The target is a thiol:disulfide interchange protein DsbD N-terminal domain-containing protein from Pseudomonadota.

Target sequence: MDAHSQFNDKDVILKAEEAFALSGFHSENIIKVTWQIAPNHYLYKNSIKVFVNNSLIEHEFISLLNEEIIVDEFFGKSVVLKNTVALQAISSNDNLSNSVIKIAYQGCAEGKYCYPKQLKTI

Starting nanobody, numbered sequentially along its chain: EVQLVESGGGLVQPGGSLRLSCAASGYTSSILQEGWYRQAPGKGREFVAAIRSSGSTFYADSVKGRFTISRDNSKNTVYLQMNSLRAEDTAVYYCAAAVYGDPDVWYWGQGTQVTVSS

The predicted pose of the binder on its target:
Amino acid sequence: MDAHSQFNDKDVILKAEEAFALSGFHSENIIKVTWQIAPNHYLYKNSIKVFVNNSLIEHEFISLLNEEIIVDEFFGKSVVLKNTVALQAISSNDNLSNSVIKIAYQGCAEGKYCYPKQLKTI
Amino acid sequence: EVQLVESGGGLVQPGGSLRLSCAASGYTSSILQEGWYRQAPGKGREFVAAIRSSGSTFYADSVKGRFTISRDNSKNTVYLQMNSLRAEDTAVYYCAAAVYGDPDVWYWGQGTQVTVSS
């Protein structure tokens, strides 16, 4: 076994894009987003937001969620999501082809490090 | 409200060392986590190292074993000791802090330039 790998696992923080691998697309007025969340990482459910041209819109989760309730120093009692998460948002704007769509989310490496808020354009 | 000011950047040869400082002021008792990020030209801001209020430390894989983060609570200052510097470490280094109760509001310094070049 590589001793380098053992030490790296203990103290090493994954890049945000590896910890919370986001795939998103939109067609007409529908936005779909999926995360693959790395082992021992989670997203705060209430941090997930969808913006169209900087305006917040509502979303619905369309996957079976792996929810847990945790208590931590950052947000206190919180609902977190693990593994695979998928959502859909339906915009009142029927032509999203010229719109700027941004996804906000925030999460942590459990017991290690909490990431700043991520904001990704899809 | 927290203010962060970085210092200690400069030009250094490959294999050399630098120590960055991040002095915090304001409501520093609210800080849960401090860290260093860096941004090379044309790239996104990437995590380098972090220290929790507990004293636990964490590192990006690319700097583990070369960089050490530490804190002097009497000076409200976090340090990044950078050894065995390489050209790919060239970047603007930013100090950042996350606080109690509102961790989606992060505080950032203005950055300090580190250039590793012959």

All structures here are predicted, and each mutation's effect is inferred from those predictions rather than measured.

## Step 1

Problem: Could Q33->K + Y59->L boost the nanobody's predicted binding to the target?

Solution: No, it likely reduces binding sharply, so the starting design remains the baseline. There, Q33 in CDR1 rests against target F74 and Y113 and hydrogen-bonds to the backbone of C114, while Y59 in CDR2 pairs its backbone with target D11 and I13. The variant cannot be placed reliably, and the two mutations' effects cannot be separated.

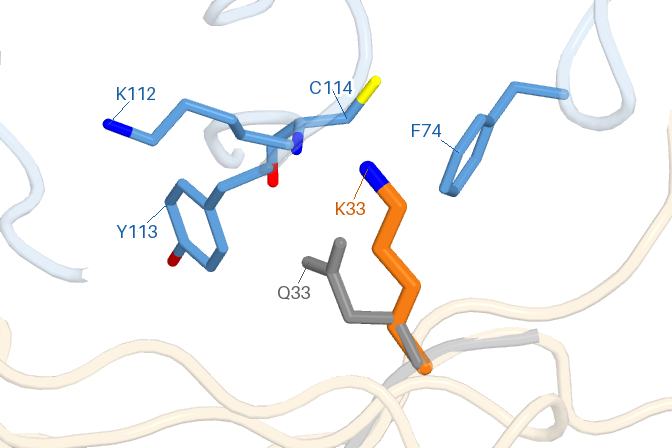
Q33->K on the baseline pose near target F74, Y113 and C114, with the old side chain gray, the new one orange and target residues blue. In every panel, a dashed line is a polar contact in that particular model; the description keeps to bonds found in a majority of the models.

## Step 2

Problem: Tell me whether the F58->Q variant gains or loses predicted affinity.

Solution: It loses a great deal, and the baseline stays. The binder's F58, in CDR2, lies against target D11, I13 and K112. Glutamine yields no dependable binding arrangement, which suggests that the hydrocarbon parts of I13 and K112 need a broad nonpolar partner.

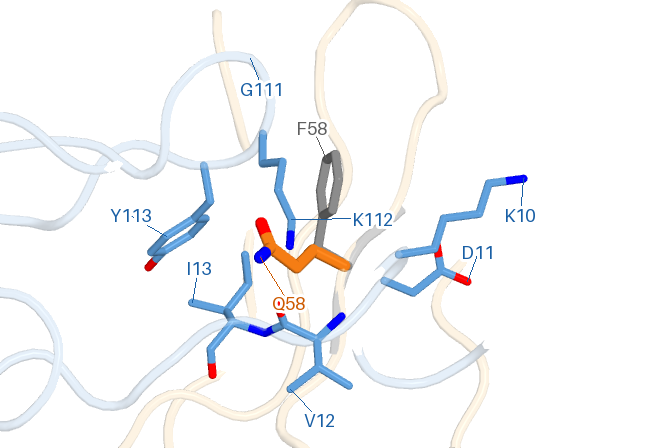
F58->Q on the baseline pose, beside target D11, I13 and K112.

## Step 3

Problem: Could you tell me whether W106->L improves this binder's affinity in the model?

Solution: No, predicted affinity drops steeply, and the mutation is discarded. The binder's W106, in CDR3, covers target Y115 and P116. With leucine, the binding position becomes uncertain. Leucine is also hydrophobic, so the missing ingredient is probably tryptophan's large, flat ring system.

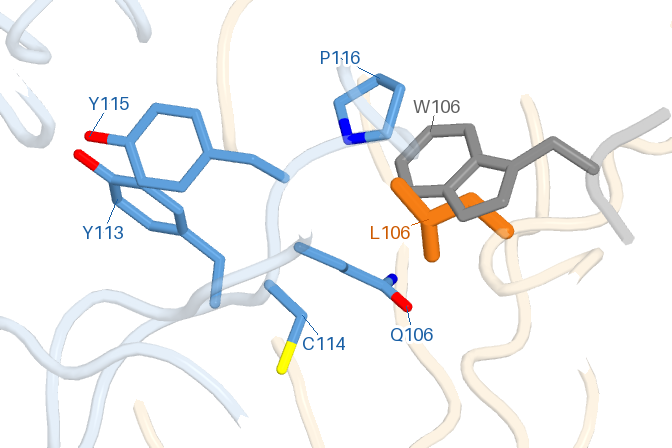
W106->L with target Y115 and P116.

## Step 4

Problem: Should Q33->M be considered a predicted gain-of-binding variant?

Solution: No, it is predicted to lose binding, and the baseline holds. The model finds no convincing placement. Methionine could plausibly lie against target F74 and Y113, but it lacks the amide with which glutamine bonds to the C114 backbone. That polar link seems to matter.

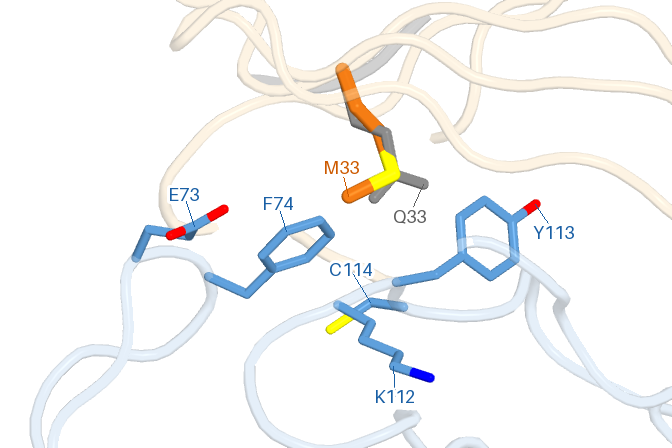
Q33->M among target F74, Y113 and C114.

## Step 5

Problem: What is the expected binding outcome of L32->T + F58->Q?

Solution: Probably greatly diminished binding, so neither mutation is kept. The baseline's L32, in CDR1, touches target E73 and F74, but the variant has no trustworthy pose to compare. F58->Q causes a large loss alone, so removing the ring beside target I13 and K112 is explanation enough.

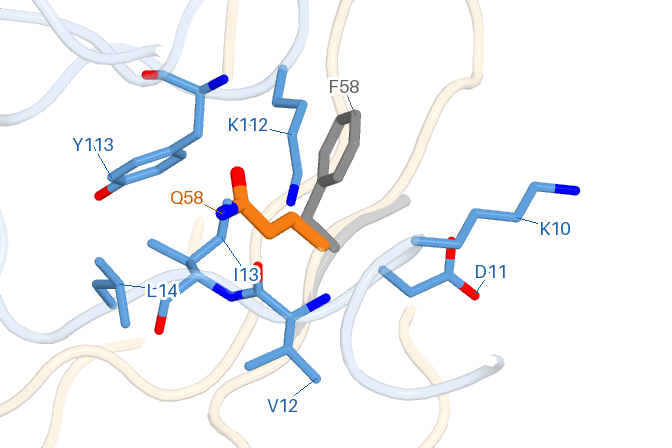
F58->Q on the baseline pose, near target D11, I13 and K112.

## Step 6

Problem: Assuming the L32->F + D104->E variant were built, would it be expected to beat the baseline at binding?

Solution: Probably not; they'd be about even, and the baseline stays. Binder F32 meets target E73 and F74 just as leucine does. In CDR3, D104 grazes target F75 and Q106, and E104 similarly grazes S47, K49 and Q106. Target F74 gains a backbone hydrogen bond with binder G101 but loses contact with binder Q33, perhaps an even trade.

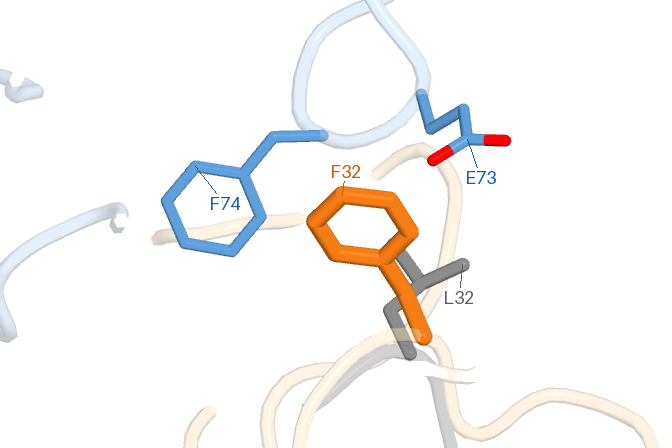
L32->F next to target E73 and F74.

## Step 7

Problem: Could P103->H strengthen the modelled binding?

Solution: No, binding likely stays level, and proline is retained. Histidine at this CDR3 position gives up target F74 but keeps the F75 contact and the backbone hydrogen bond to Q106, which needs no particular side chain. New contacts elsewhere, including a salt bridge from binder D104 to target K117, bring no net benefit.

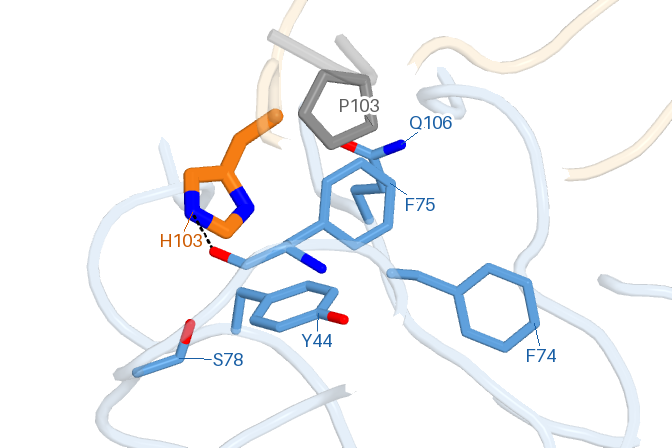
P103->H with target F74, F75 and Q106.

## Step 8

Problem: Tell me whether L32->T gains or loses predicted affinity.

Solution: Neither; it is essentially unchanged, and the mutation is not adopted. Threonine still reaches target E73 and F74, with minor contact changes elsewhere. In this pose, binder position 32 appears tolerant of size and polarity, which supports blaming F58->Q in step 5.

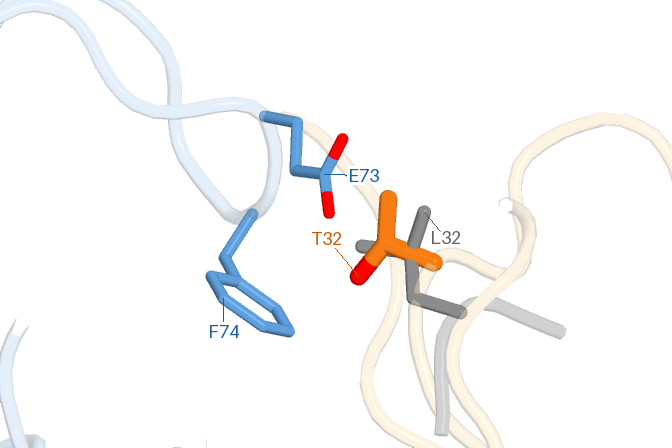
L32->T beside target E73 and F74.

## Step 9

Problem: I'd be obliged if you could tell me whether Q33->N + P103->Y improves predicted affinity.

Solution: No, it drops, and the baseline is unchanged. No reliable complex emerges. Asparagine keeps an amide but may be too short to reach the target's C114 backbone, while tyrosine may crowd target F74 and F75. Either mutation could be responsible.

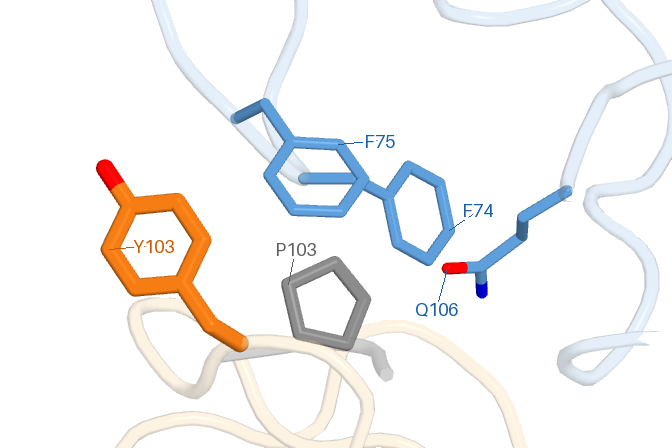
P103->Y on the baseline pose, near target F74, F75 and Q106.

## Step 10

Problem: Should Y100->R count as a gain-of-binding variant in the model?

Solution: Yes, it gains predicted binding and becomes the baseline. In CDR3, Y100 only brushes target E73, whereas R100 brushes both E73 and F74. Neighboring binder G101 gains a backbone hydrogen bond with target F74, but that bond also appears in steps 6 and 7 without benefit. Attraction between arginine and the target's acidic D72 and E73 is a plausible cause, though no steady salt bridge forms.

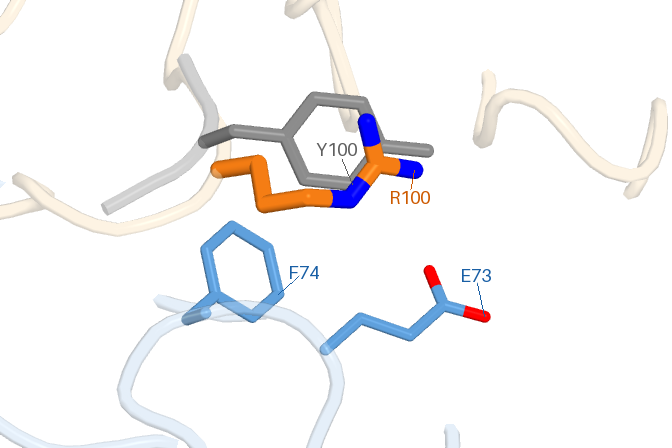
Y100->R near target E73 and F74.

## Step 11

Problem: What binding outcome is expected from Y59->H?

Solution: Probably diminished binding, so Y59 stays. The binder loses its backbone pairing with target D11 and I13, leaving histidine in faint contact with I13. The salt bridge from framework K64 to target D11 also disappears. Since the pairing uses main-chain atoms, tyrosine may help indirectly by holding this stretch in position.

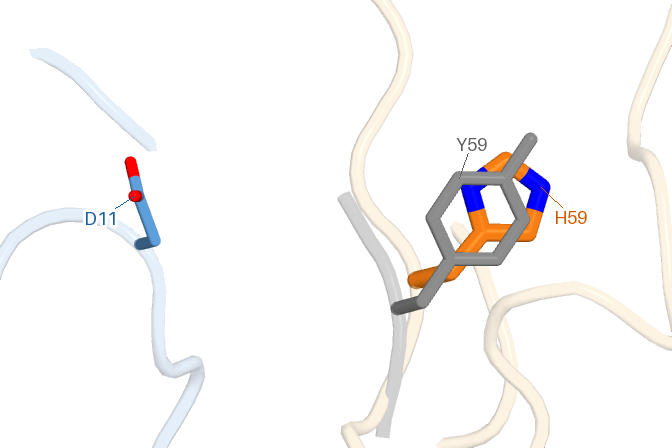
Y59->H with target D11.

## Step 12

Problem: If F58->E + P103->H were built, would it be expected to outbind the baseline?

Solution: Probably not; it would fall far short, and both mutations are dropped. The variant has no well-defined pose. P103->H is neutral in step 7, so suspicion falls on F58->E, which removes the ring lying against target I13 and K112 and brings a negative charge near D11.

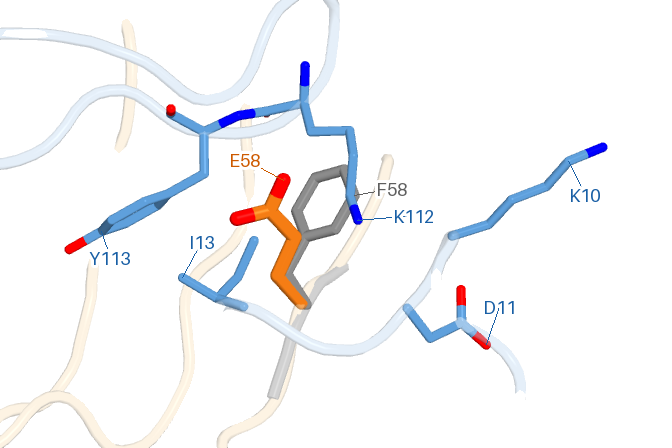
F58->E on the baseline pose, among target D11, I13 and K112.

## Step 13

Problem: Could D104->E boost predicted binding?

Solution: No, binding likely stays level, and the baseline stands. Binder D104 only skims target F75, Q106 and K117. The longer glutamate settles against F75, but lengthening the side chain while keeping its charge apparently adds little.

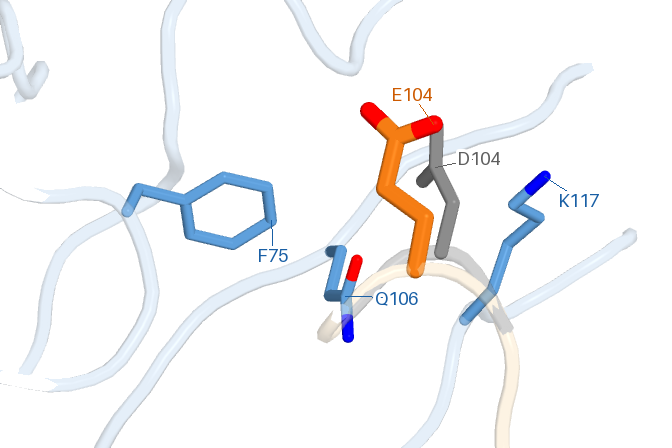
D104->E with target F75, Q106 and K117.

## Step 14

Problem: Tell me whether S54->G raises or lowers modelled affinity.

Solution: Neither; it is about the same, so serine stays. Neither residue makes lasting contact with the target from this CDR2 position, so there is probably little to gain or lose.

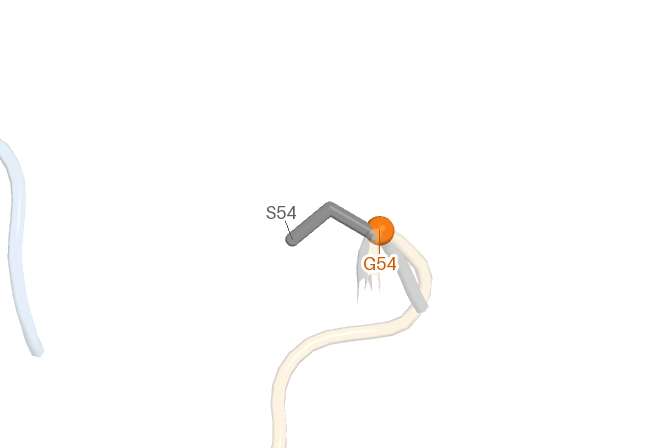
S54->G, with no target residue close enough to be drawn.

## Step 15

Problem: Would you tell me whether T57->P improves predicted affinity?

Solution: No, it holds steady, and the mutation is set aside. Threonine and proline alike make only glancing contact with target D11 from CDR2. Binder K64 gains a salt bridge with target D9, without evident benefit.

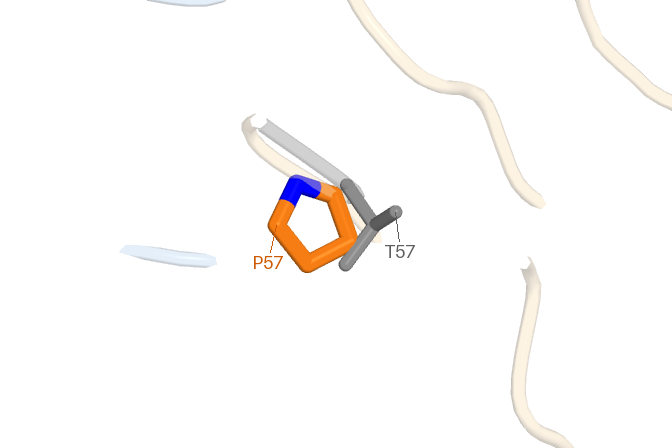
T57->P, with no target residue near enough to be shown.

## Step 16

Problem: Should R52->Y be considered a predicted gain-of-binding variant?

Solution: No, it is predicted to lose binding heavily, and R52 is retained. In the starting design, this CDR2 arginine forms a salt bridge with target E73, leans on F74 and hydrogen-bonds to the K112 backbone. Tyrosine leaves the placement unresolved, probably because it lacks arginine's charge and flexible, hydrogen-bonding reach.

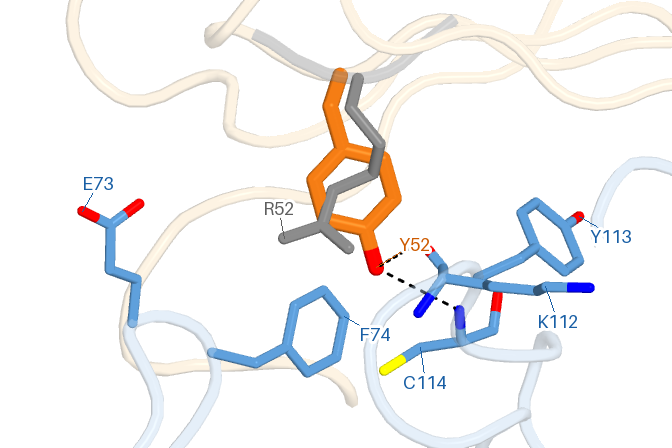
R52->Y near target E73, F74 and K112.

## Step 17

Problem: What is the expected binding outcome of A98->V + D104->P?

Solution: Probably improved binding, and this pair of CDR3 mutations joins the baseline. The pose shifts. Where D104 only skims the surface, P104 sits against target Y44 and hydrogen-bonds through its backbone to Q106. Binder D102 gains a hydrogen bond to target N46 and contact with S78, and binder R52 now leans on target K112.

Meanwhile, V98 gives up alanine's contact with target F74, binder L32 leaves target E73, and binder Y59 loses its backbone pairing with target D11 and I13. Proline suits an aromatic neighbor and may stiffen the loop, but neither mutation is tested alone, so the credit belongs to the pair.

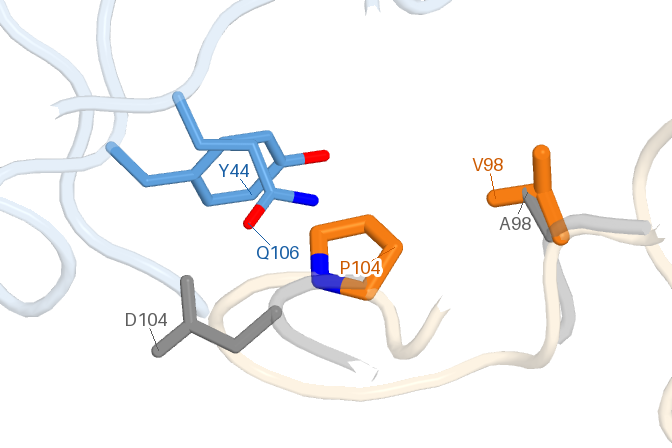
A98->V + D104->P with target Y44 and Q106, the old binder laid onto the new pose.

## Step 18

Problem: Assuming L32->F + E34->M + S54->G were built, would it be expected to beat the baseline at binding?

Solution: Most likely, yes, and all three mutations carry forward. In the shifted pose, binder L32 has no lasting target contact, whereas F32 reaches target C114. Binder positions 34 (CDR1) and 54 have no steady partner before or after. The larger ring may fill a gap, but an indirect effect of M34 or G54 cannot be excluded.

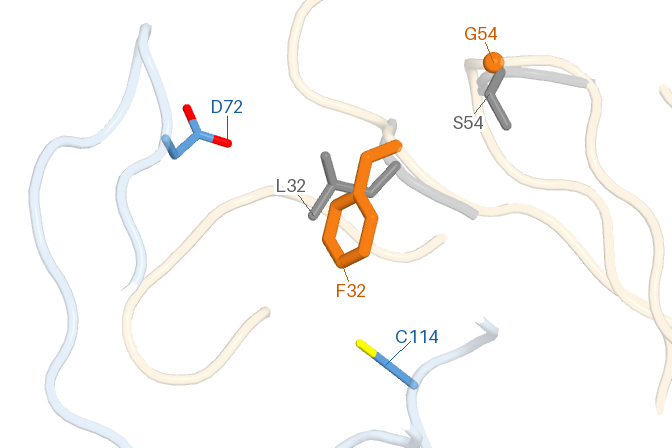
L32->F and S54->G, with target D72 and C114.

## Step 19

Problem: Could F32->L + D102->E strengthen predicted binding?

Solution: No, it likely weakens binding greatly, so the baseline stays. Binder residue 32 trades target C114 for F74 and F75. In CDR3, D102 hydrogen-bonds to target N46 and nestles against F75 and S78, whereas E102 merely grazes N46, K77, S78 and V79. Binder Q33 also loses its packing against target C114, and binder R100 its salt bridge with target D72. Glutamate may be too long for this site, though the loss of F32 could also contribute.

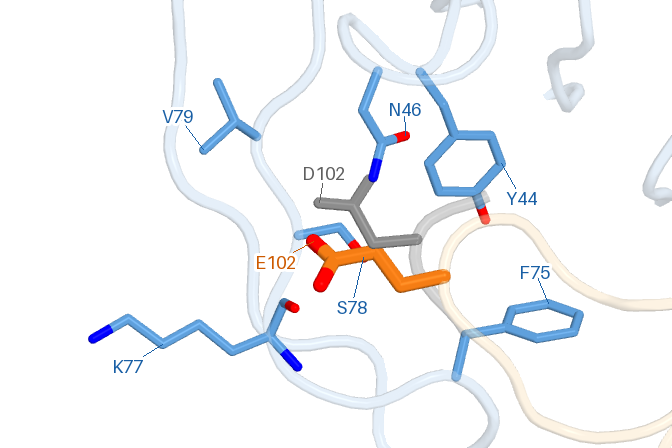
D102->E among target N46, F75 and S78.

## What the target favors

The best design comes from step 18 and carries L32->F + E34->M + S54->G + A98->V + Y100->R + D104->P. Its modelled interface is confident, and its predicted binding is far better than the starting design's.

Final sequence: EVQLVESGGGLVQPGGSLRLSCAASGYTSSIFQMGWYRQAPGKGREFVAAIRSGGSTFYADSVKGRFTISRDNSKNTVYLQMNSLRAEDTAVYYCAAVVRGDPPVWYWGQGTQVTVSS

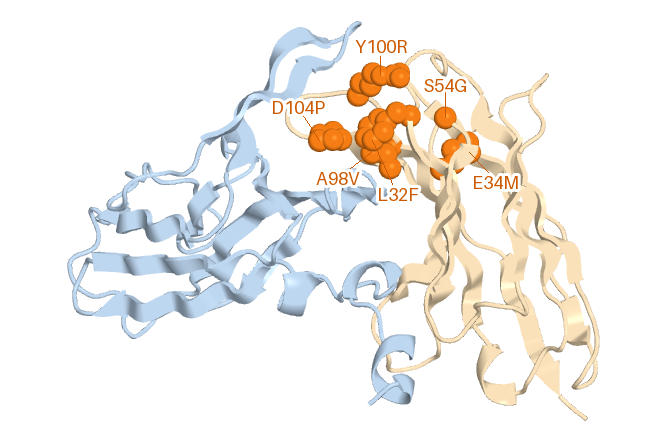
The final complex, with the target pale blue, the binder pale orange and side chains that differ from the start shown as orange spheres.

The predictions favor aromatic cover for the target's K112 to P116 stretch. Binder F58 lies on target K112 and Y113, and binder W106 on target C114, Y115 and P116. Binder F32 adds contact with target C114. Framework F47, Y37 and W108 extend this cover, though their importance is untested.

They also favor polar side chains that can reach the target's backbone: binder Q33 for target C114, and binder R52 for target K112. In CDR3, the preferred arrangement sets a positive R100 against target D72, a short, acidic D102 against target N46, and prolines 103 and 104 against target Y44.

The modelled results argue against polar replacements for binder F58, shrinking W106 to leucine, or giving up Q33 or R52. Lengthening D102 is suspect, though it is only tested alongside another mutation. Binder Y59 matters in the earlier pose, while the changes at binder positions 54 and 57 make little difference alone.